# Mutations in a minibinder against a chemoreceptor zinc-binding domain protein

The target is the chemoreceptor zinc-binding domain-containing protein from Roseicella aquatilis.

Target sequence: MTGFPRVPSRIVNCGAVRMSEFLNSAISAHLSWKGQLRRAMESPTSLNVAEAESDCLCSLGKWLQGTKGKERDSSEFKSLVASHATFHKAAGRVARLIQAGKQQEATAALEGGEFATASKETVKAIMALKTKLAAA

Starting binder sequence: EIEEFVKEAVEKAEKRLRENPKSNPSEVLMEFIDILEDFVRKNSGGGDSEYYDQLIQMAVREFLPILDQ

Structure prediction before any mutation:
């Protein structure tokens, strides 16, 4: 005789899990730009200036442009759009300095305030959006 | 050595979050990233920057699920 009732599976929100994994991937990708730019100072031919300076060529940028629905209405989404655009402007400035052979200026720009601040703000904005979506 | 540092840093961050559940996850992550980048910068003395970047990415990937709990 079967004596135990089946325990219902917890309802898993697959969309939220996939979105969290995507946003975590976006954090890692954007943190990697510092390393990519630093490596480009050693080997400039590895540099993709268009990807560095554009906020619409990366996976996060494409997702931000393609997102529809009420996610676009949140302050977290709008803040991420703004901080992400600022990040790619700062990354593009570093990339162009590297391409111009201005290694000392590129190093200062990479380690200095504008790029470092934009990087941190973008990661914080991604985290805030991720938390917002998980709470919904 | 770097791999062991990353493992220890992740374990300490997990313990901090468990002991301080009201901590702001974004601030904890940014502090963790700052510590990792500073460690790599001080220890990368002309070494393989691609290897160090991969370790930072690995550490962030391992740390983020802890923050998602």
């Amino acid at each position: 005789m079967t004596g135990f009732p089946r325990v219902p599976s917890r309802i898993v929100n697959c969309g939220a899990v996939r979105m969290s994994e995507f946003l975590n991937s976006a954090i890692s990708a954007h943190l990697s730009w510092k390393g990519q730019l630093r490596r480009a100072m050693e080997s400039p031919t590895s540099l993709n200036v268009a990807e560095a300076e554009s906020d619409c060529l990366c996976s996060l940028g494409k997702w931000l442009q393609g997102t529809k629905g009420k996610e676009r209405d949140s302050s977290e989404f709008k803040s991420l759009v703004a901080s992400h655009a600022t990040f790619h402007k700062a990354a593009g400035r570093v990339a162009r300095l590297i391409q111009a052979g201005k290694q000392q200026e590129a190093t200062a720009a990479l380690e200095g305030g504008e790029f470092a601040t934009a990087s941190k703000e973008t990661v914080k904005a991604i985290m805030a959006l991720k938390t917002k979506l998980a709470a919904a | 050595e770097i791999e062991e540092f990353v493992k220890e840093a992740v374990e300490k961050a997990e313990k901090r979050l468990r002991e301080n559940p009201k901590s702001n996850p974004s601030e904890v992550l940014m502090e963790f990233i700052d510590i990792l980048e500073d460690f790599v910068r001080k220890n990368s003395g002309g070494g393989d920057s691609e290897y160090y970047d991969q370790l930072i990415q690995m550490a962030v990937r391992e740390f983020l699920p802890i923050l998602d709990q």

All structures and effects on binding described here are computed predictions, not measurements.

## 1. L64H

Binder L64, in helix 3, packs against target N24 and I27. The L64H mutation is predicted to hurt binding relative to the starting design. The variant cannot be placed on the target with confidence. A polar imidazole ring is probably a poor substitute for leucine beside the hydrophobic target I27.

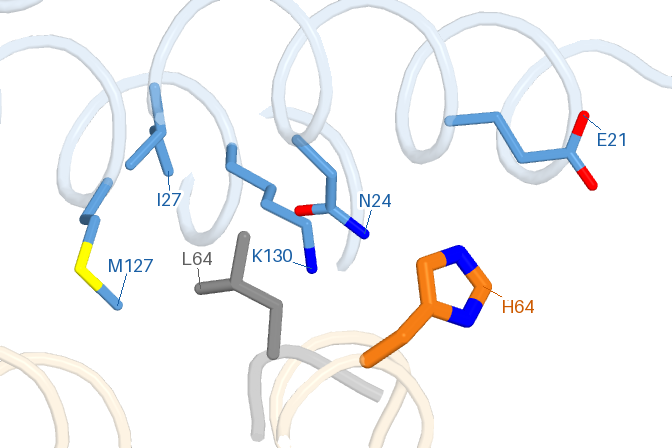
L64H near target N24, I27 and M127, with the old side chain in gray, the new one in orange and target residues in blue. The close-ups each come from a single predicted structure, whose polar contacts are dashed; the discussion ignores those that don't recur across predictions.

## 2. V60N

The mutation V60N changes a binder residue in helix 3 that rests on target L31. The predicted outcome for binding is a decline. Again, no reliable pose emerges. Asparagine likely gives up a hydrophobic contact and brings an amide to a leucine that cannot hydrogen bond with it.

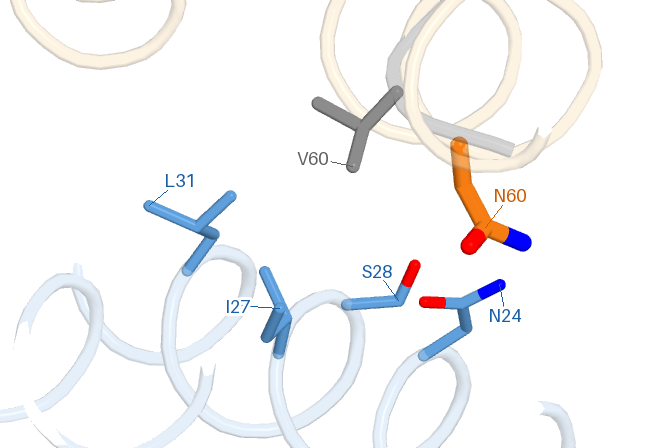
V60N with target N24, I27, S28 and L31.

## 3. F5V, I33V, S49L and Q57L

Binder F5, in helix 1, has no stable contact with the target, while I33, in helix 2, lies against target L31. In helix 3, binder S49 grazes target R39 and E42, and Q57 meets target S32. With the starting design as the baseline, these mutations leave predicted affinity about the same.

Binder V33 still reaches target L31, and L57 covers both L31 and S32. Neither V5 nor L49 engages the target, and binder D68 loses its hydrogen bond to target S20. Gains and losses may cancel, and the mutations are not kept.

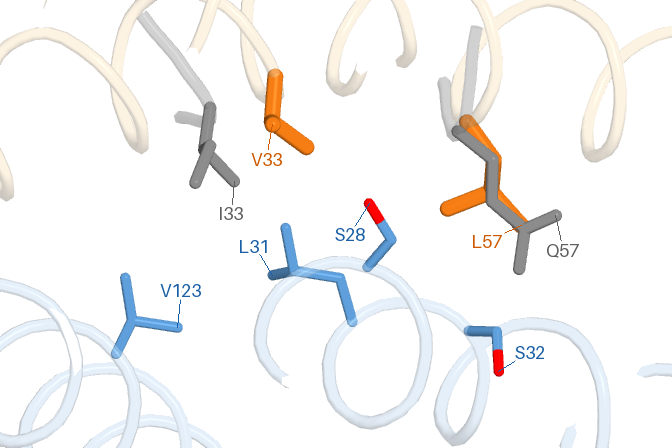
Q57L and I33V with target S28, L31, S32 and V123.

## 4. S49A, Q57E, L64R and L67V

These mutations all fall in binder helix 3. S49 lies at the edge of target R39 and E42, Q57 contacts target S32, L64 sits on target N24 and I27, and L67 meets target M127. Versus the starting design, the variant is predicted to bind far worse.

Its position on the target is uncertain. L64R is a plausible cause, since it puts a charge where histidine was already unfavorable, but its effect cannot be separated from the others.

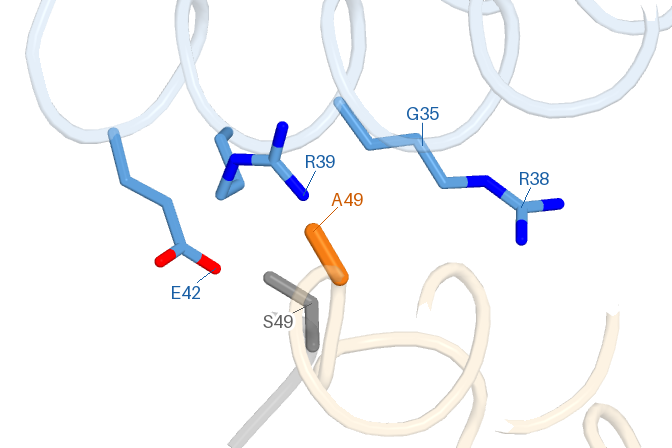
S49A with target G35, R38, R39 and E42.

## 5. S49L

Binder S49, in helix 3, makes only glancing contact with target R39 and E42. On its own, S49L is predicted to help binding, and this variant becomes the best design so far.

The leucine packs against target R38, probably using the nonpolar stretch of the arginine side chain. Nearby, binder E50 replaces D53 as the salt-bridge partner of target R39 but also approaches the like-charged target E42. Binder E37 loses its salt bridge to target K34. In variant 3, L49 made no stable contact, so its benefit appears to depend on the rest of the binder.

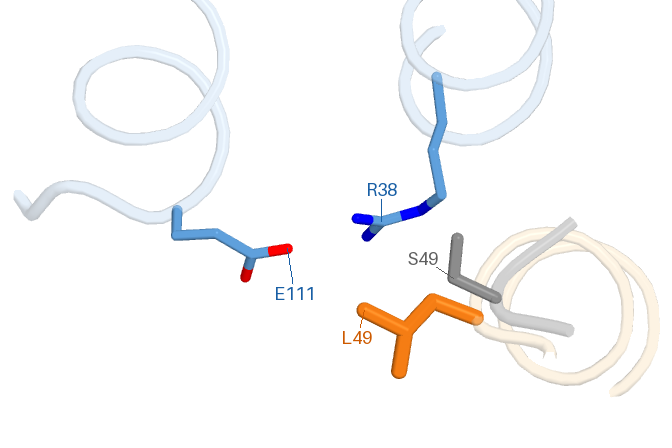
S49L with target R38 and E111, the old binder superimposed on the new pose.

## 6. S26T, V40I and I56F

The binder receives S26T and V40I in helix 2 and I56F in helix 3. S26 only brushes target K124 and M127, and neither V40 nor I56 has a lasting target contact. The predicted outcome is an improvement, and all three mutations are carried forward.

Binder T26 now packs against target K124 and M127, and F56 reaches target L31, while I40 remains out of contact. The binder's E37 regains its salt bridge to target K34, and its E50 no longer pairs with target R39 or crowds E42. The added methyl group and aromatic ring may bury more nonpolar surface, though no single mutation can be credited.

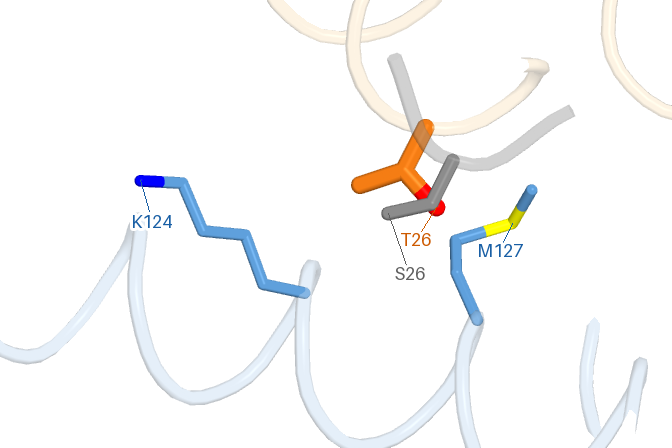
S26T with target K124 and M127.

## 7. R41K

Binder R41, in helix 2, makes no consistent contact with the target. With the best design so far as the baseline, R41K keeps predicted affinity about level. The lysine preserves the charge and also stays clear of the target, which probably explains the lack of effect. The mutation is not kept.

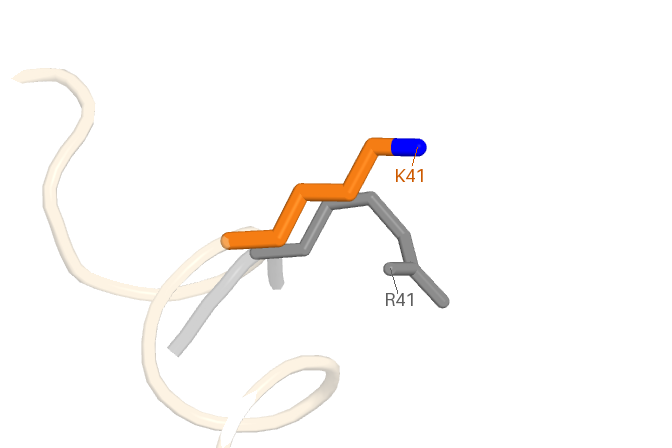
R41K, with no target residue close enough to be drawn.

## 8. L49V, D53Y, L67A and D68E

In binder helix 3, L49 lies against target R38 and R39, and D53 packs on target G35 and R39, forming a salt bridge with the latter. Binder L67 now only grazes target M127. Binder D68 hydrogen bonds to target S20 and N24 and pairs with target K130. Versus the best design so far, the variant is predicted to bind far worse.

Binder V49 retains only target R38, Y53 lies on target K34 and G35 without a salt bridge, and A67 loses contact. Binder E68 preserves the polar interactions of the aspartate, and E50 picks up the salt bridge to target R39. The smaller side chains at 49 and 67 and the lost charge at 53 are therefore the likelier causes.

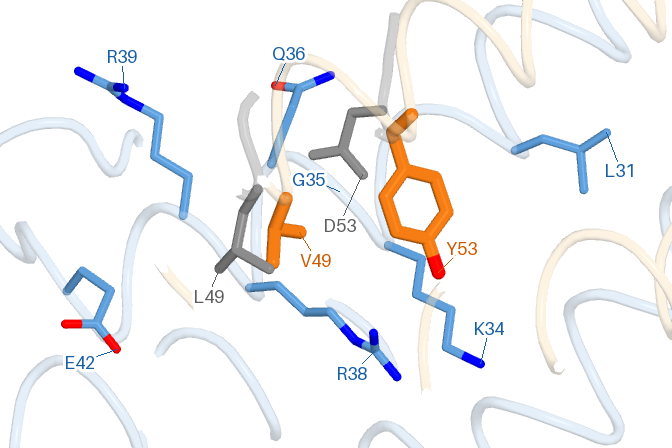
D53Y and L49V with target residues including K34, G35, R38 and R39.

## 9. L49I and Q57R

Binder L49 contacts target R38 and R39, and binder Q57 contacts target S32. Together, L49I and Q57R are predicted to hurt binding.

Binder I49 keeps both arginines and adds target E42, but R57 only skims target S28 and S32. In helix 2, binder M30 loses its contact with target K124, and D34 its salt bridge to target K120. A long, charged side chain at 57 may fit poorly and shift the binder, although the isoleucine could also contribute.

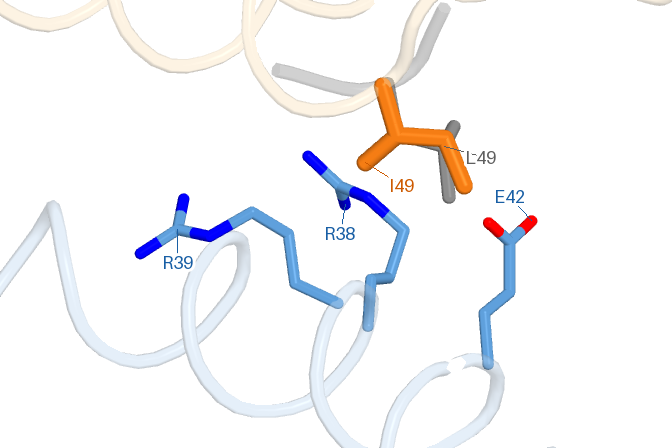
L49I with target R38, R39 and E42.

## 10. Q57M and R61K

Binder helix 3 receives Q57M and R61K. Q57 rests on target S32, and R61 lightly touches target G3 and S28. The predicted outcome for binding is essentially no change.

Binder M57 spans target S28 and S32, and K61 settles against S28. However, binder L49 loses target R39, and binder F56 loses target L31. The packing seems to be redistributed without a net gain, and neither mutation is kept.

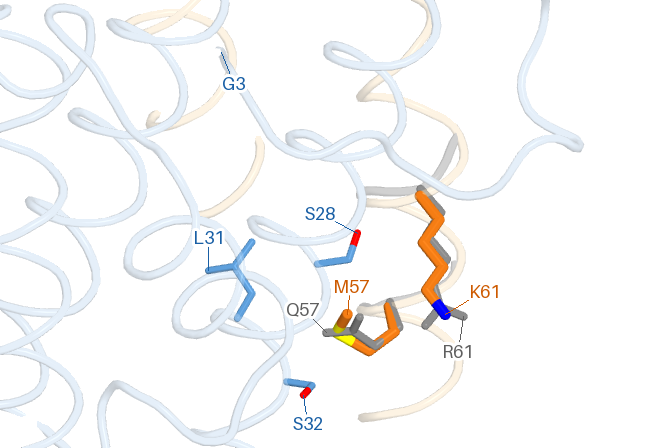
Q57M and R61K with target G3, S28, L31 and S32.

## 11. D34Q and D68H

Binder D34, in helix 2, forms a salt bridge with target K120. Binder D68, in helix 3, forms one with target K130 and hydrogen bonds to target S20 and N24. Relative to the best design so far, D34Q and D68H lower predicted affinity.

Binder Q34 has no stable contact. H68 packs against and hydrogen bonds to target K130, but the salt bridge and the bonds to S20 and N24 are gone. Binder E37 also separates from target K34. Removing acids that face target lysines probably accounts for the decline, though the share of each is unknown.

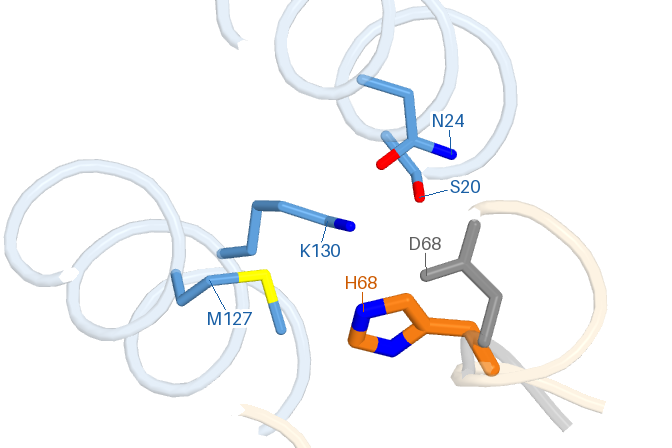
D68H with target S20, N24, M127 and K130.

## 12. F56N and Q57V

These neighbors in binder helix 3 contact target L31 (F56) and target S32 (Q57). Versus the best design so far, F56N with Q57V is predicted to bind about equally well.

Binder N56 leaves the interface and I33 loses target L31, but V57 packs on both L31 and S32. Binder E37 switches its salt bridge from target K34 to K120, and E50 gains one with target R39. Valine may compensate for the missing ring, which suggests that F56 is not essential. The variant is not adopted.

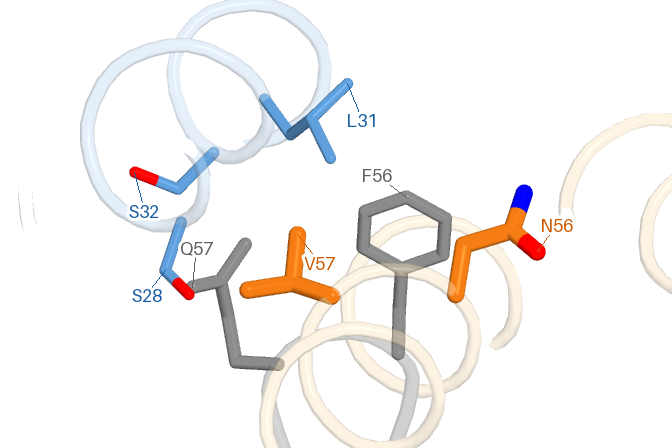
Q57V and F56N with target S28, L31 and S32.

## 13. M30G, L49M, E50D and L67N

Binder M30, in helix 2, packs against target K120, V123 and K124. In helix 3, binder L49 meets target R38 and R39, E50 meets R39, and L67 grazes target M127. The combined mutations are predicted to hurt binding.

Binder G30 loses all of the methionine's contacts, and M49 keeps only target R38. Binder D50 forms a salt bridge with target R39, while N67 remains marginal. Glycine is a likely contributor because it removes packing and tends to destabilize helices, but it is not tested alone.

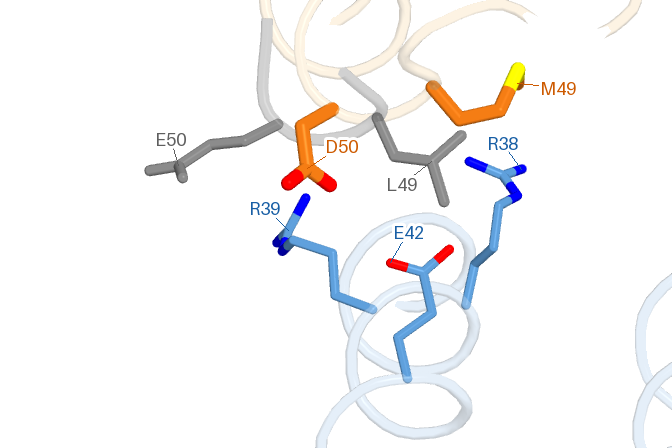
L49M and E50D with target R38, R39 and E42.

## 14. L67H

The single mutation L67H alters a binder residue near the end of helix 3 that only brushes target M127. The predicted outcome for binding is a large decline.

The histidine touches M127 just as lightly, so the contacts do not explain the result. Leucine may support the binder's own helix packing or shield the edge of the interface from water.

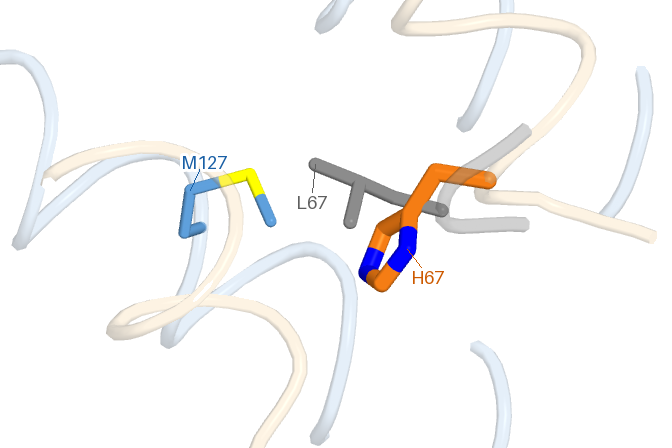
L67H with target M127, the old binder superimposed on the new pose.

## 15. D38K, R41K, E50L and Q57L

Binder D38 and R41, in helix 2, have no stable target contacts. In helix 3, binder E50 lies against target R39, and Q57 against target S32. With the best design so far as the baseline, these mutations raise predicted affinity, and all four are carried forward.

Binder L50 packs on target R38 and R39, L57 on target L31 and S32, and R61 on target S28. Neither new lysine engages the target. Binder I33 loses target L31, and the salt bridges from binder D34 and E37 to target K120 and K34 disappear. Broader nonpolar packing along helix 3 probably outweighs these losses. R41K was neutral alone and Q57L appeared in a neutral variant, so E50L is a plausible but unproven source of the gain.

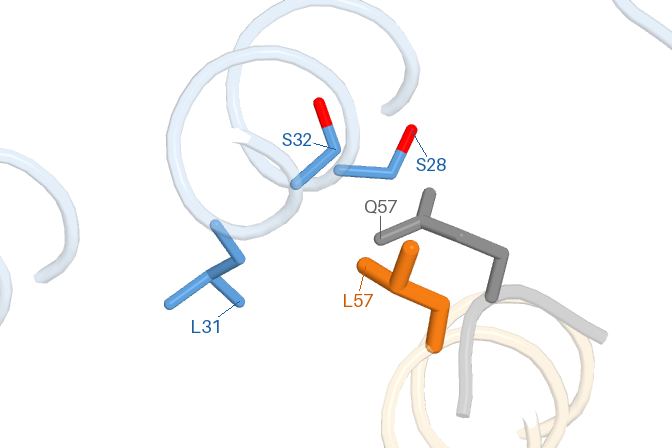
Q57L with target S28, L31 and S32.

## 16. L29I, D53E and D68Y

Binder L29, in helix 2, packs against target M127. In helix 3, binder D53 lies on target G35 and now forms its salt bridge with target R38, while D68 bonds to target S20, N24 and K130. Versus the best design so far, the variant is predicted to bind far worse.

Binder I29 retains target M127, and E53 keeps the salt bridge but loses target G35. Binder Y68 packs on target M127 and K130 and hydrogen bonds to target T131, giving up the aspartate's polar network. That loss is the likeliest cause and agrees with variant 11, although the other mutations may add to it.

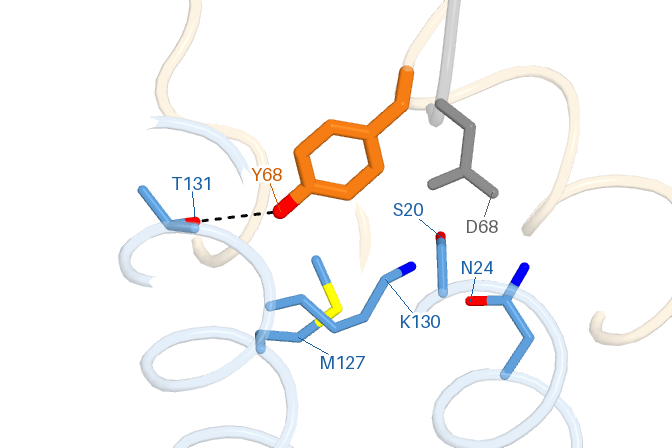
D68Y with target S20, N24, M127, K130 and T131.

## 17. S23V and G46P

Binder S23 and G46 both lie in loops and have no stable contact with the target. Together, S23V and G46P are predicted to help binding, and both are kept.

Neither new residue engages the target, so direct contacts do not account for the gain. Proline and valine restrict the backbone more than the residues they replace and may help hold the helices in position.

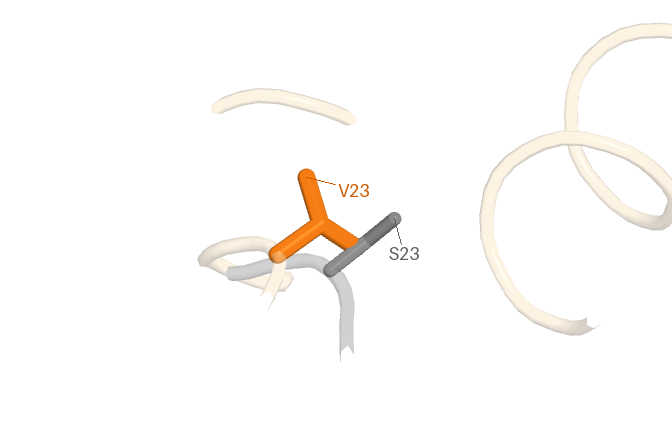
S23V, with no target residue close enough to be drawn.

## The best design

Variant 17 is the best overall. It is predicted to bind far better than the starting design, with a confidently modelled interface. It carries S23V, S26T, D38K, V40I, R41K, G46P, S49L, E50L, I56F and Q57L.

Final binder sequence: EIEEFVKEAVEKAEKRLRENPKVNPTEVLMEFIDILEKFIKKNSGPGDLLYYDQLFLMAVREFLPILDQ

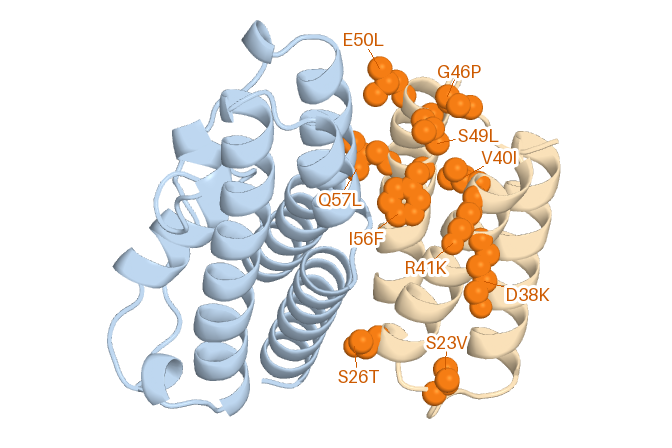
The final complex, with the target in pale blue, the binder in pale orange and side chains that differ from the start as orange spheres.

## What the predictions favor

The predictions favor a largely nonpolar face on binder helix 3. Binder V60 and L64 cover target L31, I27 and N24, and a polar replacement at either position is unfavorable. Binder F56 and L57 add packing around target L31 and S32. Position 57 tolerates several uncharged side chains, whereas charged ones appear only in variants predicted to bind worse. Leucine is favored at binder position 67 despite its slight contact.

Target R38 and R39 accept leucines at binder positions 49 and 50, with binder D53 supplying a salt bridge to R38. At the other end of helix 3, the predictions favor an acid at position 68, where aspartate links target S20, N24 and K130. On helix 2, binder T26, L29 and M30 provide packing across target K120, V123, K124 and M127. The salt bridges from this helix appear more interchangeable, with binder E37 pairing with target K120 in the final design.

The clearest changes to avoid are histidine at binder position 64 or 67 and asparagine at 60. Glycine at 30 and loss of the acid at 68 also look unfavorable, though both are seen only in combinations. Away from the interface, more rigid loops may improve predicted binding.